# Point mutations in a minibinder against a Natrialba DUF7344 domain-containing protein

Target sequence: MPGSEASNLSRETIYSLFSDRRRRYLLSRLCETRRLTVSTLAGELAERERADGGPDHLSVRREIEIALVHDHLPRLAHCRVLEYTTHDDEIVVTRTFDGESGLLDDLEVMLGTE

Starting design: PKLKKEDVLEFVEQQFPDFDEETLEKIKKMTKEEFLEFIKELIKKNGFKGQILALMLVVWYLDNN

The predicted pose of the binder on its target:
């Protein structure tokens, strides 16, 4: 049986990608630029959460940095939404989701199998 | 858990300023064929950010149809 090479994208996977507010913010920032500094992004997120009534502790920023590097970015790469590298504190997106036809094929299947 | 209207609007606020709640309501009422053509144009015109919005909109559409 041939394996399905391009089928990482499912309804459940998409929900998972967008279920986390920090991850949605990361995606939003990556839509603006392919180069981000982890500490800057974590600071932005910490401030947004503080403005929404969240805690005002320096450890929150550090926790966000850890989550970005060890959870959110690997999750985006695992689902093949993007490919990235890190060098020091910089995130560089090296590739985004492949081609219009691949993405559209997945979405057509998803819409048709409902 | 479902993707909420507010989560979509929060994401598009900066990237797609003309994309508002009224637009989401119109999308909800599209046929599948109409919706597919809409996301094809979205992806064609907007590169990566169009791709990401298309993912959100597909699950939004499926949740509402």

All structures and binding outcomes below are computer predictions, not measurements.

## 1. E10Q

Introducing E10Q into binder helix 1 leaves predicted affinity essentially unchanged. Glu10 forms salt bridges with the target's Arg21, Arg24 and Arg48, whereas the similarly sized but neutral glutamine makes no lasting contact. These charge pairs therefore seem to contribute little net benefit. The starting sequence remains the working design.

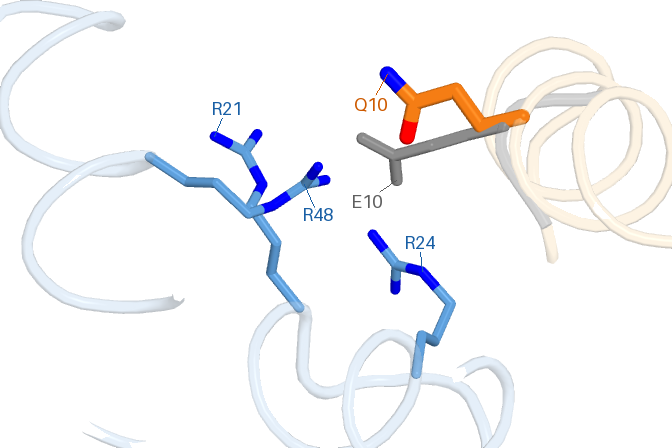
E10Q near target Arg21, Arg24 and Arg48, with the old side chain gray, the new one orange and target residues blue. Throughout, dashed lines are the polar contacts of just the one model drawn; only those that persist from model to model count as bonds in the text.

## 2. Q15N

With Q15N, also in helix 1, the variant ranks higher and becomes the working design. The shorter amide keeps a hydrogen bond to the backbone of target Ser28, gives up one to Glu32 and packs against Cys31. Binder Ile52 and Met56 also gain contacts with target Leu27 and Arg24, although Glu10 and Val58 lose some. The shorter reach may let the binder settle closer to this target helix.

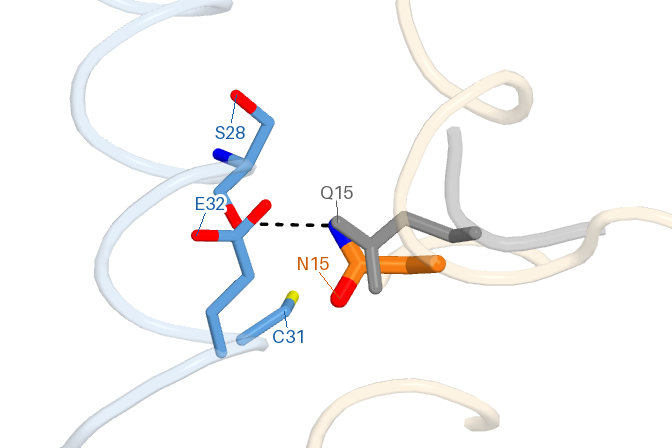
Q15N with target Ser28, Cys31 and Glu32.

## 3. I39V

The helix 3 mutation I39V has no appreciable effect on rank. Ile39 rests against target Leu107, which valine, one carbon smaller, only grazes. That hydrophobic contact appears dispensable, and Ile39 stays.

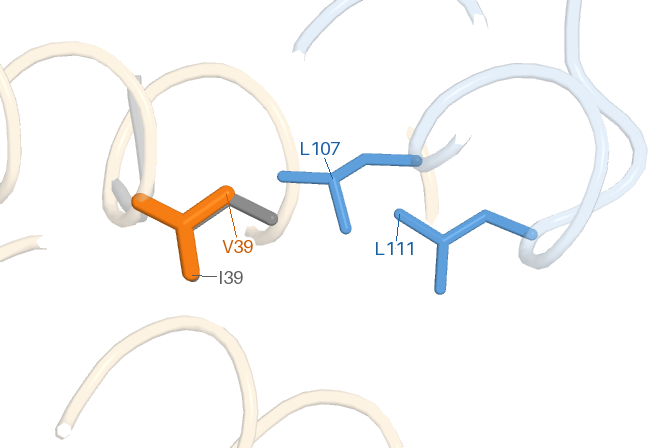
I39V beside target Leu107 and Leu111.

## 4. Q51E

Predicted affinity holds steady with Q51E in helix 4. Gln51 packs against target Leu103 and hydrogen-bonds to the backbone of Gly99 in a neighboring loop. Glutamate preserves both interactions, adding contact with Phe97 and a hydrogen bond to the Asp98 backbone. These additions may be offset by packing lost at binder Ile52 and Met56. The mutation is not retained.

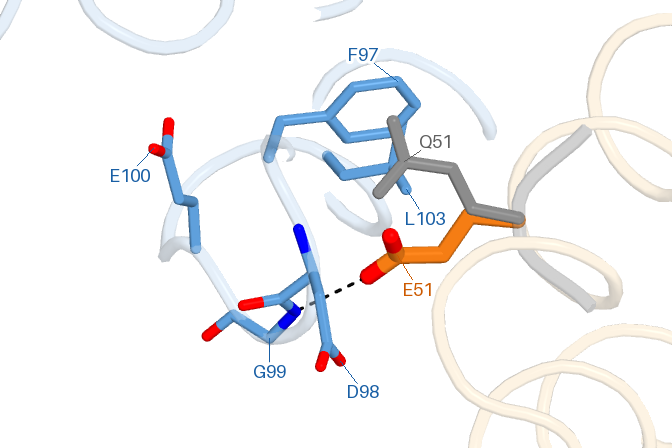
Q51E alongside target Phe97, Asp98, Gly99 and Leu103.

## 5. L36K

The L36K variant, altered in helix 3, ranks level with the working design and is set aside. Leu36 lies against target Glu108 and Leu111. Lysine keeps only the Leu111 contact, presumably through its aliphatic stem, and forms no salt bridge with Glu108 despite the complementary charge.

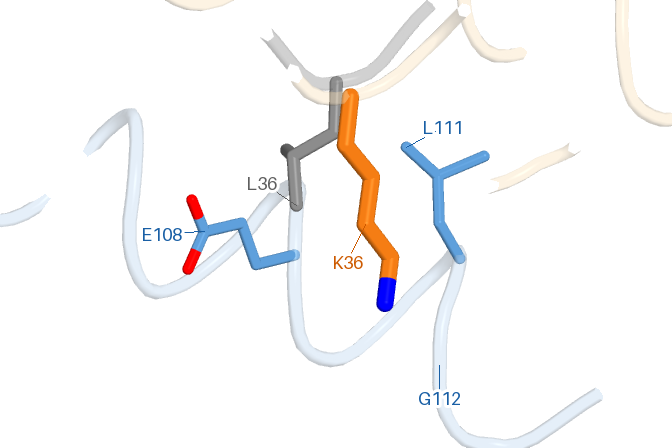
L36K near target Glu108 and Leu111.

## 6. Q14R

Predicted affinity increases with Q14R in helix 1. Gln14 only brushes the target's Ser28, Arg29 and Glu32. The longer arginine forms a salt bridge with Glu32, hydrogen-bonds to Tyr25 and packs against Arg29 and Glu32. These gains plausibly outweigh both the nearby positive charge of Arg29 and a lost salt bridge between binder Lys40 and target Glu108. The working design now carries Q15N and Q14R.

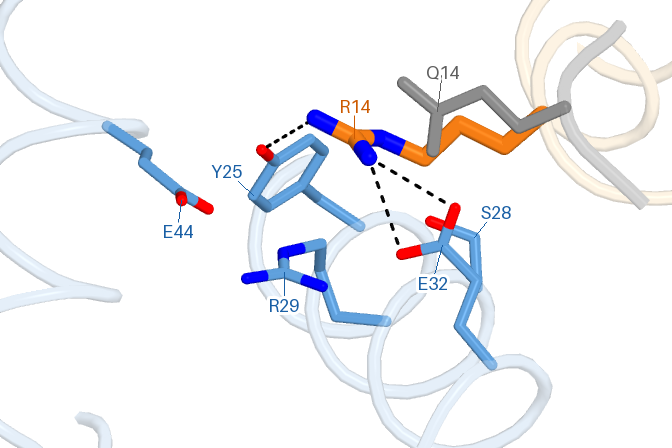
Q14R among target Tyr25, Ser28, Arg29 and Glu32.

## 7. V12A

V12A, in helix 1, ranks lower and is discarded. Neither valine nor alanine has a persistent target contact here, so direct interactions do not explain the result. Neighboring Phe11, however, loses its packing against target Arg24 and Leu27 and gains Cys31. Val12 may support the binder's fold and thereby position this helix.

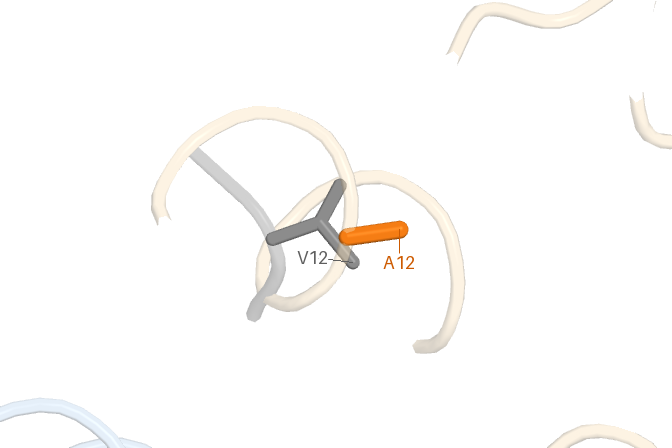
V12A, with no target residue close enough to be drawn.

## 8. F48K

When F48K is introduced into helix 4, predicted affinity decreases. Phe48 nestles against the target's Cys31, Val81, Thr96 and Asp98, and its backbone hydrogen-bonds to Asp98. Lysine retains only the Asp98 packing and brings a positive charge close to target Arg34. Lost hydrophobic packing and charge repulsion probably both contribute, and Phe48 is kept.

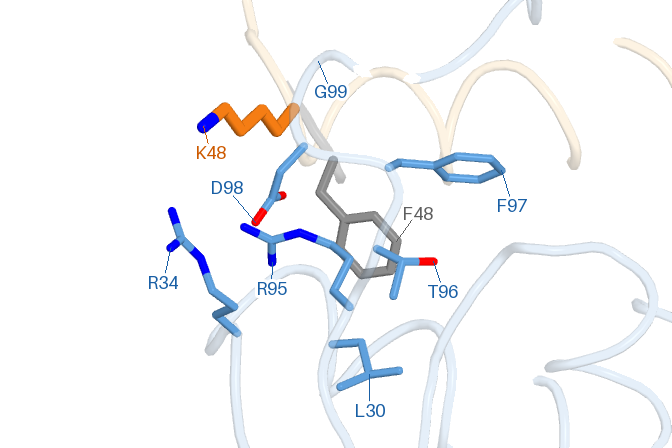
F48K with target Leu30, Arg34, Thr96 and Asp98.

## 9. Q51K

Q51K ranks about the same as the working design. In that design, Gln51 in helix 4 hydrogen-bonds to the target backbone at Phe97, Asp98 and Gly99. Lysine loses all three bonds but packs against Phe97 and Leu103. Since neutral, acidic and basic residues fare alike, their shared Leu103 contact may matter more than their polar tips. Gln51 remains.

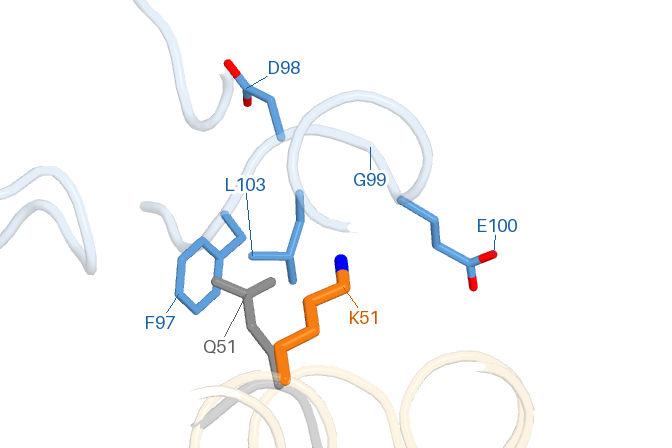
Q51K alongside target Phe97, Asp98, Gly99 and Leu103.

## 10. L55M

No clear change in predicted affinity follows L55M in helix 4. Leu55 sits against the target's Ile14 and Phe18, and the flexible methionine additionally reaches Leu9 and Leu103. Leucine apparently covers this hydrophobic patch well enough, and it is retained.

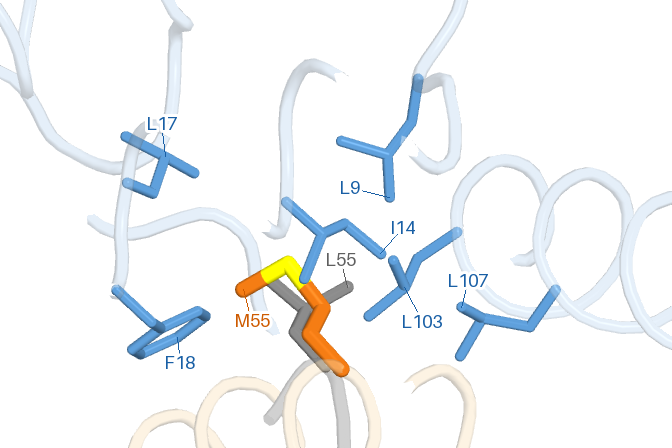
L55M among target Leu9, Ile14, Phe18 and Leu103.

## 11. E33K

The charge reversal E33K in helix 3 leaves the rank essentially where it was. Neither side chain engages the target consistently, which likely explains the indifference to charge. The working design keeps Glu33.

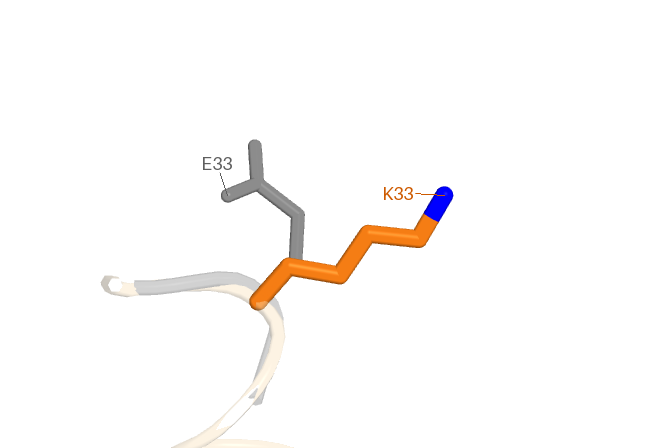
E33K, with no target residue within drawing range.

## 12. P1N

At the binder's N-terminus, P1N is neutral for predicted affinity. Proline and asparagine each make only glancing contact with target Tyr15, so exchanging a rigid ring for a polar amide alters little at the interface. Pro1 stays.

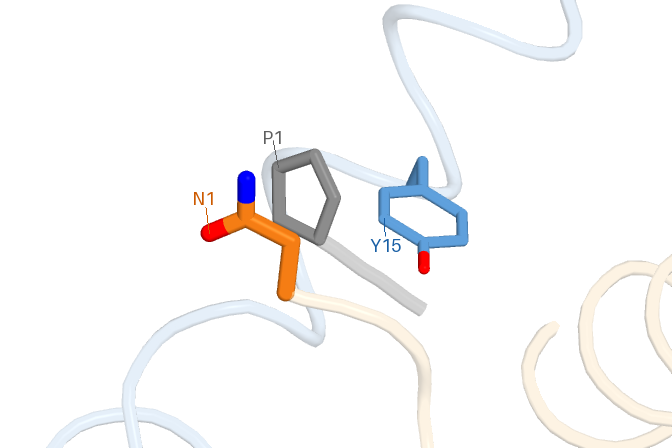
P1N next to target Tyr15.

## 13. F35L

The helix 3 variant F35L ranks on a par with the working design and is not adopted. Both residues pack against target Leu111, suggesting that an aliphatic side chain serves this contact as well as an aromatic ring.

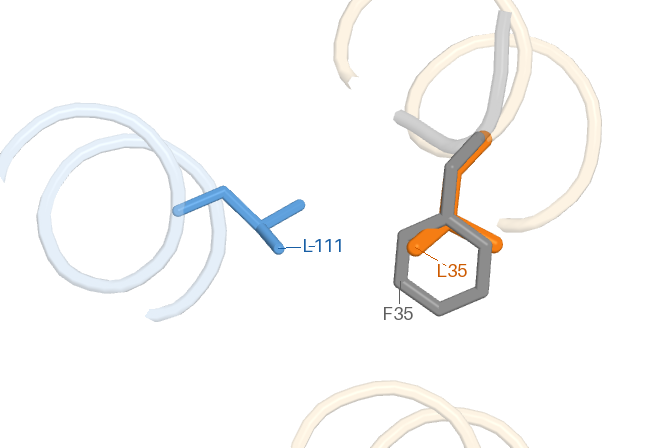
F35L beside target Leu111.

## 14. L62M

Predicted affinity is much the same with L62M, near the end of helix 4. Leu62 contacts the target's Arg11, Leu111 and Glu114. Methionine keeps Arg11 and exchanges the other two for Tyr15 and Met110, in what looks like an even trade. Leu62 is kept.

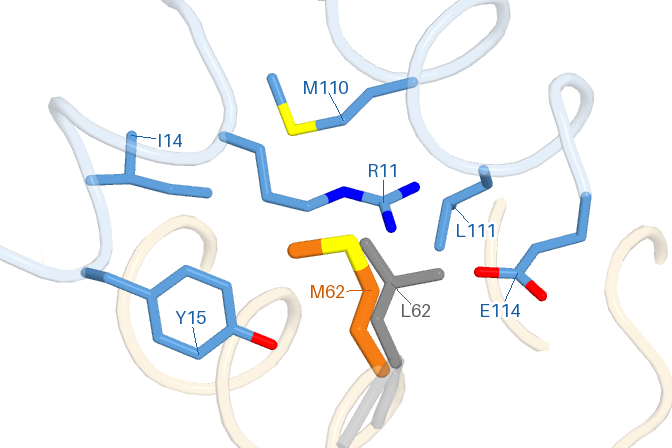
L62M with target Arg11, Tyr15, Met110, Leu111 and Glu114.

## 15. L3F

L3F, in the N-terminal loop, produces no real shift in rank. Leu3 packs against target Phe18, and the larger ring also reaches Tyr15. Binder Leu36 and Gln51 meanwhile lose contacts, possibly canceling any benefit. The working design is unchanged.

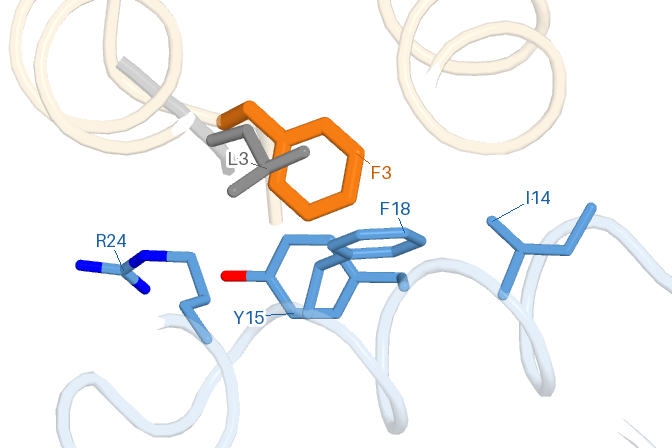
L3F near target Tyr15 and Phe18.

## 16. E10W

With E10W in helix 1, predicted affinity decreases sharply, and the variant is rejected. In the working design, Glu10 forms salt bridges with target Arg21 and Arg48, though it also lies near the like-charged Asp52. Tryptophan instead packs against Arg24, Tyr25 and Arg48, while binder Phe11, Arg14 and Asn15 each lose a packing contact. Because glutamine was tolerated here in the starting design, charge loss alone is an unlikely explanation. The bulky indole more probably disturbs the seating of helix 1.

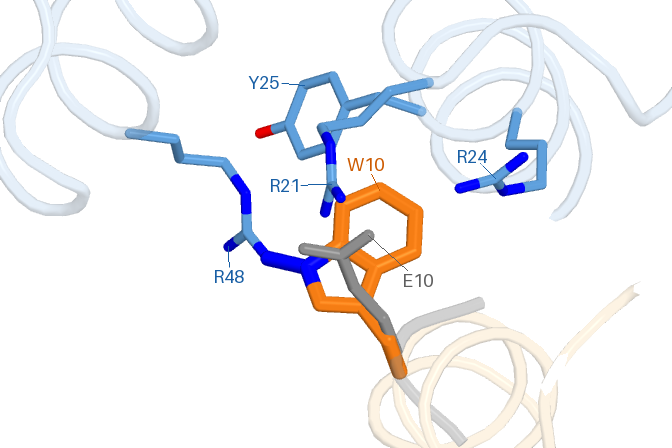
E10W among target Arg21, Arg24, Tyr25 and Arg48.

## Final design and the target's preferences

The best design combines Q14R and Q15N. It ranks far higher than the starting design, and its interface is predicted with confidence.

Final sequence: PKLKKEDVLEFVERNFPDFDEETLEKIKKMTKEEFLEFIKELIKKNGFKGQILALMLVVWYLDNN

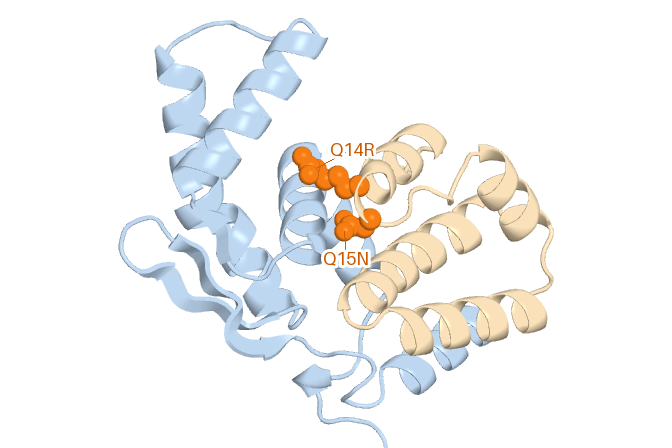
The final complex, with the target pale blue, the binder pale orange and side chains that differ from the start as orange spheres.

The predictions favor polar residues of suitable length where binder helix 1 meets the target helix running from Tyr25 to Glu32. Position 14 benefits from a long cationic side chain that reaches Glu32 and Tyr25, and position 15 from a short amide beside Ser28 and Cys31.

Helix 4 supplies much of the modelled hydrophobic interface. The aromatic Phe48 is favored against target Cys31, Val81 and Thr96. Binder Ile52, Leu55, Met56 and Val59 together cover target Ile14, Tyr15, Phe18 and Leu27, although only position 55 among them was varied. Conservative hydrophobic substitutions are tolerated at binder positions 3, 35, 39, 55 and 62, and positions 33 and 51 accept either charge, all without predicted gain.

The predictions argue against lysine at binder position 48, near target Arg34, and against shrinking Val12 to alanine, even though it lies outside the contact surface. Above all, they disfavor a bulky aromatic at position 10, where a modestly sized polar residue such as glutamate or glutamine better suits the target's arginine cluster.